Mutating an antibody Fv against Kluyveromyces lactis SWC7

The starting design is an antibody Fv that sits on a mostly helical face of SWR1-complex protein 7 (SWC7) from Kluyveromyces lactis, using CDR-H2, CDR-H3 and CDR-L3. All structures and binding effects here come from structure prediction, with nothing measured at the bench.

Target: MSTQNDSIALLLLQITLYHQQELAHADSSLSLDELLVEPIVDNTVVEKFTSHSMVQIYAPELAPLNIRSIKGLISDLFTNTNIQEPKNLITLANHYYSERLNYLQEEKIPELIQQMKDEYRKLAE

Starting Fv: VH: EVQLVESGGGLVQPGGSLRLSCAASGFTFSSYSMNWVRQAPGKGLEWVSYISSSGDYIYYADSVKGRFTISRDNAKNSLSLQMNSLRDEDTAVYYCARESTSVTGWLHTYYGMDVWGQGTTVTVSS VL: DIQMTQSPSSVSASVGDRVTITCRASQGIRSWLAWYQQKPGKAPKFLIYKASSLQSGVPSRFSGSGSGTDFTLTISSLQPEDFATYYCQQANSFPYTFGGGTKVEIK

Numbering is sequential along each chain, not by an antibody scheme. Heavy Trp106 lies among target Leu10, Gln14, Leu17, Ile90, Ala93 and Tyr97, while heavy Tyr57 and His108 meet target Tyr18. CDR-L3 gathers around target His25. Each step is compared with the parent sequence, meaning the best design so far.

Step 1 combines heavy p.Tyr57Gly and p.His108Gln. Tyr57 rests against target Tyr18, His19, Glu22 and Thr44 and hydrogen bonds to His19, while His108 touches target Tyr18 and Gln21. Predicted binding is reduced, and the parent sequence stays. Gly57 makes no lasting contact, Gln108 keeps only a backbone hydrogen bond to target Gln21, and heavy Asp56 loses its salt bridge to target Lys48. Removing both rings probably costs packing, though their shares cannot be separated.

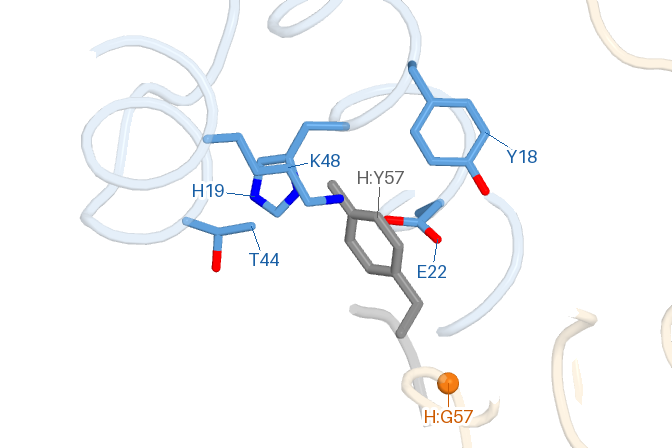
Heavy p.Tyr57Gly, with the old side chain gray, the new residue orange, and target Tyr18, His19, Glu22, Thr44 and Lys48 blue. Each close-up shows one of several predicted models, with close polar atoms joined by dashes; some don't hold up in repeat predictions, and the text doesn't count them.

Step 2 makes light p.Ser93Arg and p.Phe94Tyr. Ser93 only grazes target His25 and Ser28, and Phe94 lies against target His25 and Ala26. The pair ranks higher and enters the parent sequence. Arg93 hydrogen bonds to the backbone of target Ala24 and leans on Ser28. Tyr94 keeps the old contacts and adds a hydrogen bond to target Glu22, as does heavy Tyr59. Longer reach and an added hydroxyl may both help, even as light Tyr96 lets go of target His25.

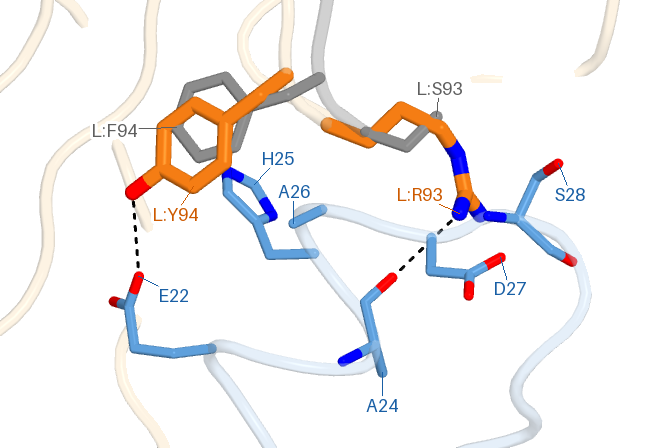
Light p.Ser93Arg and p.Phe94Tyr with target Glu22 and Ala24 through Ser28.

Step 3 brings heavy p.Ser54Asp, p.Gly55Ser and p.Leu107Tyr. Ser54 brushes target Lys48, Gly55 has no stable partner, and Leu107 sits against target Gln21 and Ile90. This variant slightly underperforms in silico and is dropped. Asp54 forms a salt bridge with target Lys48, while Tyr107 trades the leucine's contacts for target Leu17, which heavy Trp106 stops touching. The larger ring may fit this spot less well.

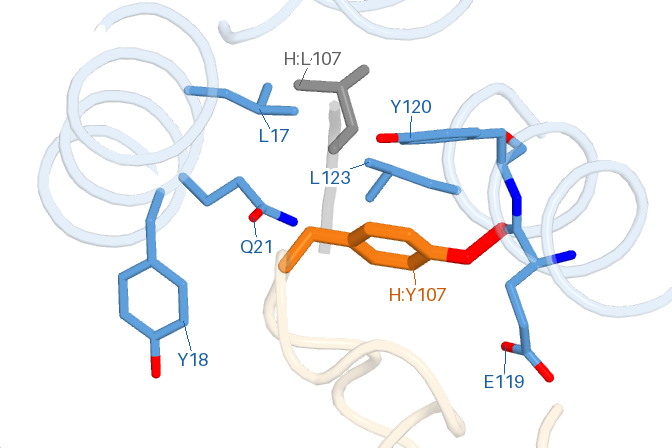
Heavy p.Leu107Tyr near target Leu17, Tyr18 and Gln21, with the old binder overlaid on the new pose.

Step 4 tests heavy p.Trp106Gln with p.Leu107Phe. Trp106 spans target Leu10, Gln14, Leu17, Ile90, Ala93 and Tyr97 and hydrogen bonds to Asn94, with Leu107 alongside on target Gln21 and Ile90. Predicted affinity is far lower, so neither is kept. The binder can no longer be placed reliably, leaving no new contacts to read. Glutamine probably cannot replace an indole on this largely hydrophobic patch, although the phenylalanine may contribute.

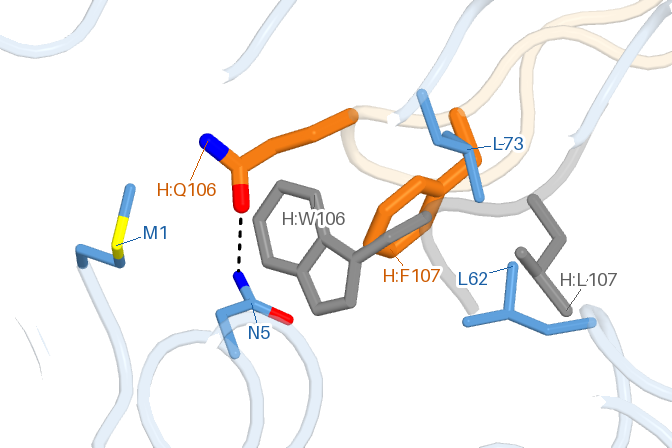
Heavy p.Trp106Gln and p.Leu107Phe with target Met1, Asn5, Leu62 and Leu73, the old binder overlaid on the new pose.

Step 5 takes heavy p.Ser54Asp and p.Gly55Ser by themselves, at positions whose only contact is Ser54 skimming target Lys48. Predicted binding is slightly improved, and both carry forward. Asp54 again pairs with the lysine while Ser55 finds no partner, so charge complementarity is the likely reason. The comparison also singles out heavy p.Leu107Tyr as the liability in step 3.

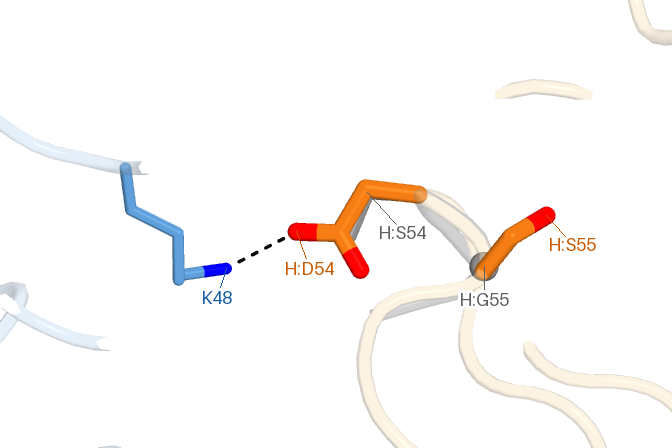
Heavy p.Ser54Asp and p.Gly55Ser with target Lys48.

Step 6 introduces heavy p.Ser33Asn, p.His108Gln and p.Thr109Glu. Of the old residues, only His108 engages the target, at Tyr18 and Gln21. Predicted binding is essentially unchanged, and the parent sequence stands. Gln108 keeps the backbone hydrogen bond but loses the ring's packing, Asn33 just reaches target Tyr18, and Glu109 stays unengaged. Light Tyr96 returns to target His25, so small gains and losses may cancel.

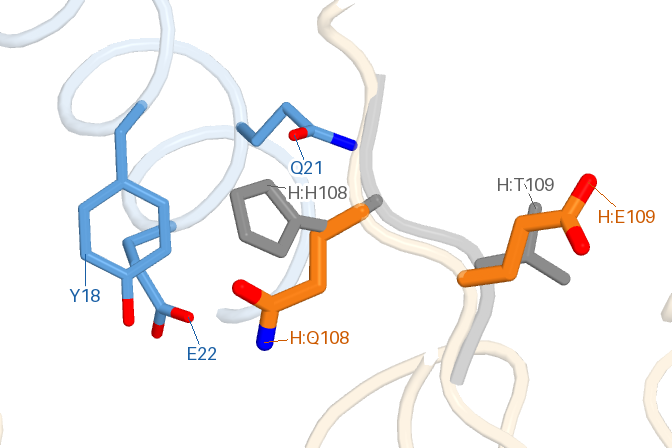
Heavy p.His108Gln and p.Thr109Glu with target Tyr18, Gln21 and Glu22.

Step 7 is heavy p.Tyr57Asp alone, replacing the ring that covers target Tyr18, His19, Glu22 and Thr44. It ranks far lower and is discarded. No trustworthy pose emerges. Aspartate removes the aromatic surface and would put a negative charge near target Glu22, which may explain why it fares worse than the glycine variant of step 1, albeit in a different background.

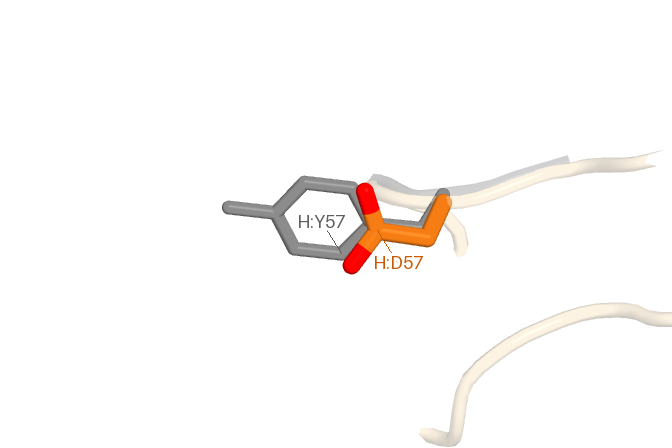
Heavy p.Tyr57Asp, with the old binder overlaid on the new pose and no target residue near enough to draw.

Step 8 applies heavy p.Ser33Asn and p.Thr109Glu, where neither old residue holds a target contact. Predicted affinity is slightly higher, and both join the parent sequence. Asn33 merely grazes target Tyr18 and Glu109 has no steady partner, so direct contacts explain little. The effect may be indirect, since light Ala91 and Tyr96 gain hydrogen bonds to target His25. Set beside step 6, this suggests a small cost for heavy p.His108Gln.

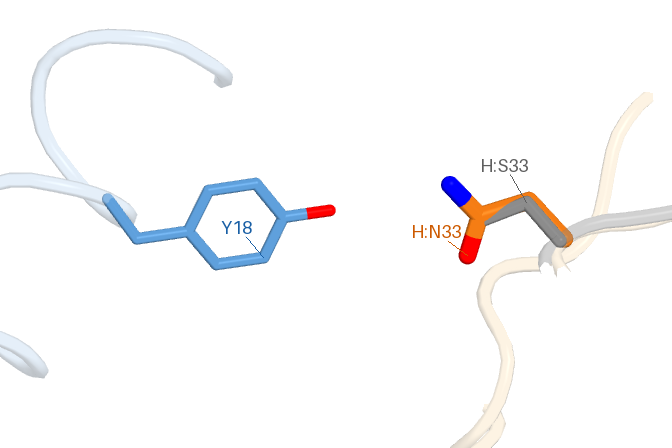
Heavy p.Ser33Asn with target Tyr18.

Step 9 makes heavy p.Tyr110Trp. The tyrosine hydrogen bonds to target Glu22 and lies against His25. The variant ranks about level and is not adopted. Trp110 spreads over target Gln21, Glu22 and His25, and heavy Tyr50 now bonds to Glu22. The broader packing may be offset by light Ala91 and Arg93 losing touch with target His25.

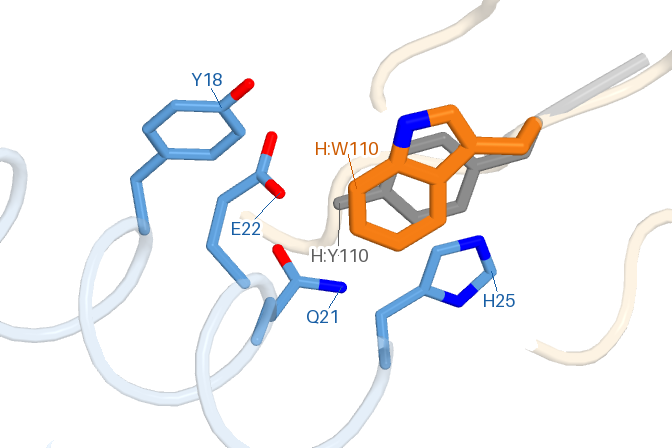
Heavy p.Tyr110Trp with target Tyr18, Gln21, Glu22 and His25.

Step 10 tries heavy p.Ser102Lys, at a CDR-H3 position with no regular target partner. Predicted binding is about unchanged, so serine stays. Despite small shifts elsewhere, the lysine makes no lasting contact either, which probably leaves its charge with little to do.

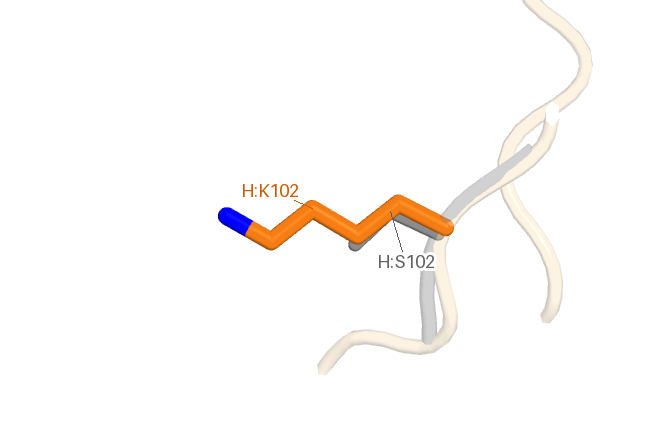
Heavy p.Ser102Lys, with no target residue close enough to show.

Step 11 pairs light p.Lys50Ala with p.Asn92Tyr. Lys50 does not engage the target, and Asn92 bonds through its backbone to target His25. The pair underperforms in silico and is left behind. Tyr92 keeps that bond, Ala50 remains unengaged, and light Ala91 loses its bond to target His25. That loss also occurs in the neutral steps 9 and 10, so the contacts do not really explain the drop.

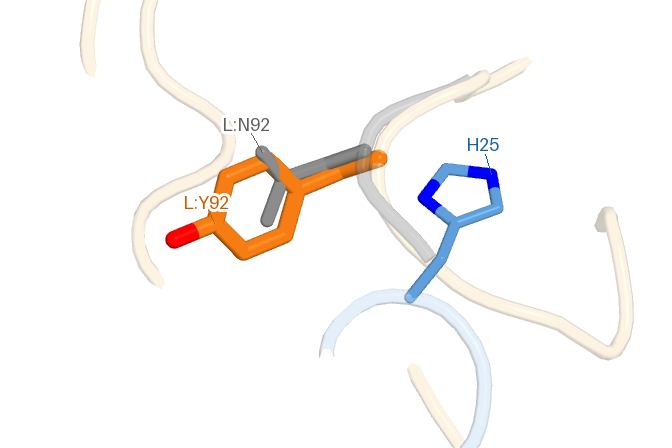
Light p.Asn92Tyr with target His25.

Step 12 combines heavy p.Asp56Asn and p.Tyr110Trp. Asp56 forms a salt bridge with target Lys48, and Tyr110 contacts target Glu22 and His25. The result ranks slightly higher and becomes the parent sequence. Asn56 rests on target Thr44 and Lys48, the latter still paired with heavy Asp54. Trp110 and heavy Tyr50 behave as in step 9, but now the light chain's contacts with target His25 survive. Since tryptophan alone is neutral, the small gain may depend on the combination.

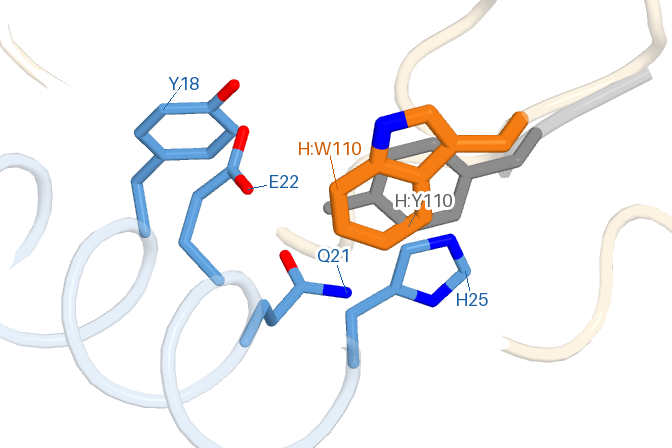
Heavy p.Tyr110Trp beside target Tyr18, Gln21, Glu22 and His25.

Step 13, heavy p.Glu99Asp, shortens a side chain that has no stable target contact. Predicted affinity is about the same, and glutamate stays. Asp99 is equally uninvolved, though light Trp32 now touches target His25. Keeping the charge at a noncontacting position plausibly changes little.

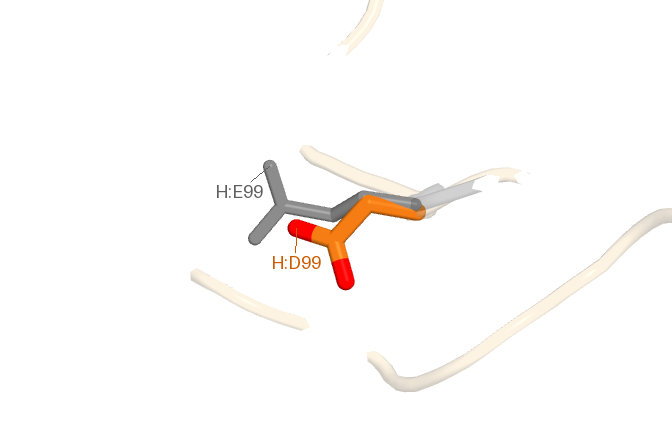
Heavy p.Glu99Asp, with no target residue within drawing range.

Step 14 joins heavy p.His108Gln to light p.Ala91Ser. His108 touches target Tyr18 and bonds through its backbone to Gln21, while the backbone of Ala91 bonds to target His25. Predicted binding is slightly reduced, and neither is retained. Both new residues preserve those contacts, but light Tyr96 loses its hold on target His25, a possible cause that cannot be assigned to either mutation.

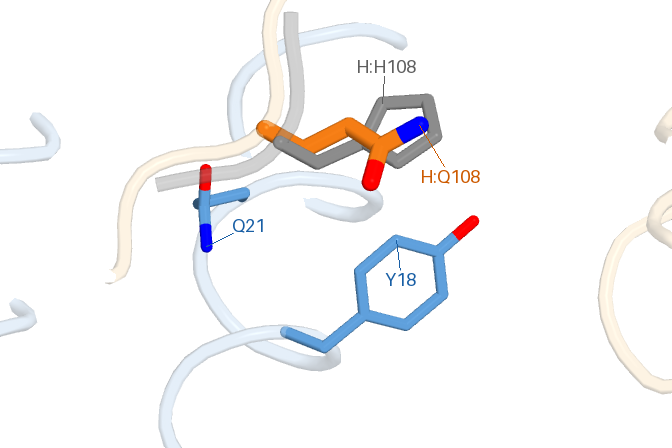
Heavy p.His108Gln with target Tyr18 and Gln21.

Step 15 puts heavy p.Ser52Asn with p.His108Gln. Ser52 lacks a steady partner, and His108 meets target Tyr18 and Gln21. The variant performs about equally in silico, leaving the parent sequence in place. Gln108 reproduces the histidine's contacts and Asn52 only skims target Tyr18 and Glu22, probably too lightly to matter.

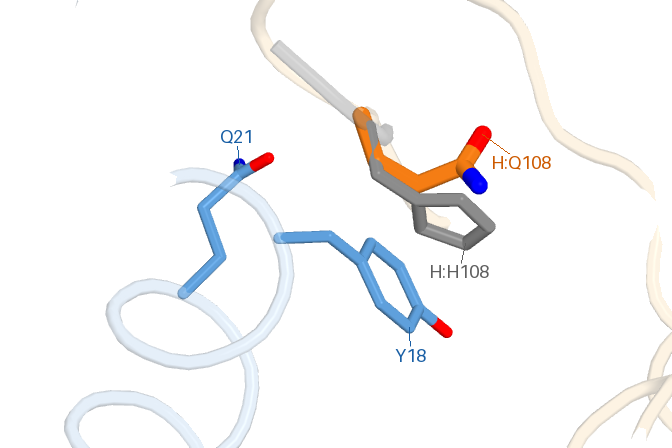
Heavy p.His108Gln beside target Tyr18 and Gln21.

Step 16 makes heavy p.Asn56Asp and p.Glu99Asp. Asn56 lies against target Thr44 and Lys48, while Glu99 is unengaged. Predicted binding is effectively unchanged, and neither carries forward. Asp56 regains the salt bridge to target Lys48 but gives up Thr44, and Asp99 adds no contact. This looks like an even trade, which cautions against crediting asparagine much in step 12.

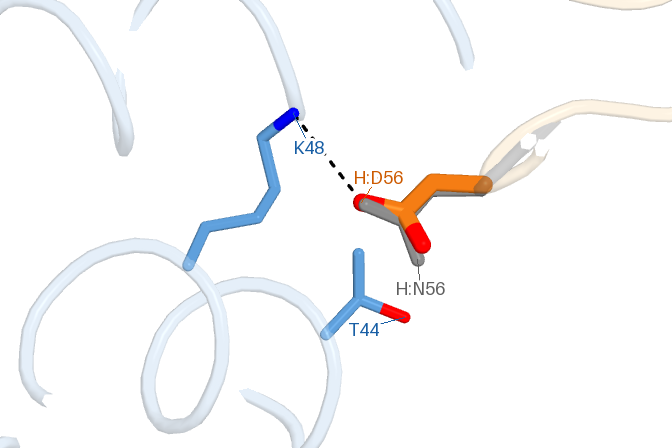
Heavy p.Asn56Asp with target Thr44 and Lys48.

Step 17 groups heavy p.Ser52Asn, p.Asn56Asp and p.His108Gln. Ser52 is free of lasting contacts, Asn56 touches target Thr44 and Lys48, and His108 meets target Tyr18 and Gln21. It ranks about the same, so the parent sequence holds. Asn52 brushes target Tyr18 and Glu22, Asp56 pairs with target Lys48, and Gln108 keeps the existing contacts, consistent with near-neutral swaps staying neutral together.

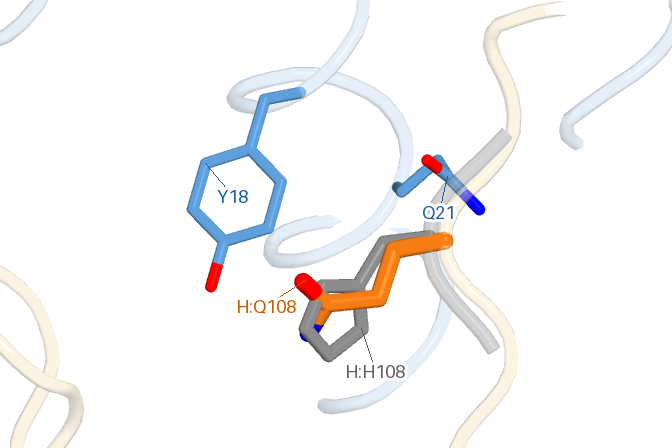
Heavy p.His108Gln shown with target Tyr18 and Gln21.

The best design overall comes from step 12. It carries heavy p.Ser33Asn, p.Ser54Asp, p.Gly55Ser, p.Asp56Asn, p.Thr109Glu and p.Tyr110Trp, plus light p.Ser93Arg and p.Phe94Tyr. It ranks far higher than the start, with a confidently predicted interface.

Final Fv: VH: EVQLVESGGGLVQPGGSLRLSCAASGFTFSSYNMNWVRQAPGKGLEWVSYISSDSNYIYYADSVKGRFTISRDNAKNSLSLQMNSLRDEDTAVYYCARESTSVTGWLHEWYGMDVWGQGTTVTVSS VL: DIQMTQSPSSVSASVGDRVTITCRASQGIRSWLAWYQQKPGKAPKFLIYKASSLQSGVPSRFSGSGSGTDFTLTISSLQPEDFATYYCQQANRYPYTFGGGTKVEIK

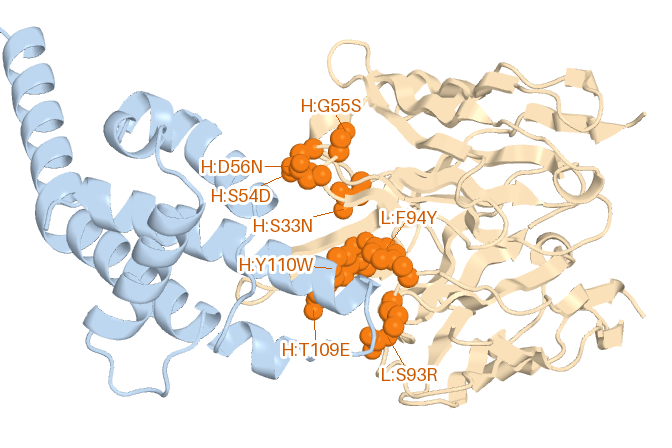
The whole final complex, with the target pale blue, the binder pale orange, and side chains that differ from the start as orange spheres.

For this face of SWC7, the predictions favor aromatic anchors: tyrosine at heavy 57 over target Tyr18, His19, Glu22 and Thr44, and tryptophan at heavy 106 on the patch around target Leu10 and Tyr97, although the latter is only tested together with its neighbor. Heavy 107 does slightly better as leucine than as tyrosine. Around these anchors, the predictions favor hydrogen bond donors for target Glu22 and a CDR-L3 wrapped around target His25, with light Arg93 and Tyr94 as a pair. An acid at heavy 54, facing target Lys48, appears to add a little.

Heavy 56 accepts asparagine or aspartate, heavy 110 accepts tyrosine or tryptophan, and glutamine at heavy 108 offers no advantage over histidine. The changes to avoid, as modelled, are a tiny or acidic residue at heavy 57, replacing heavy Trp106 and Leu107 with glutamine and phenylalanine, and combining light p.Lys50Ala with p.Asn92Tyr.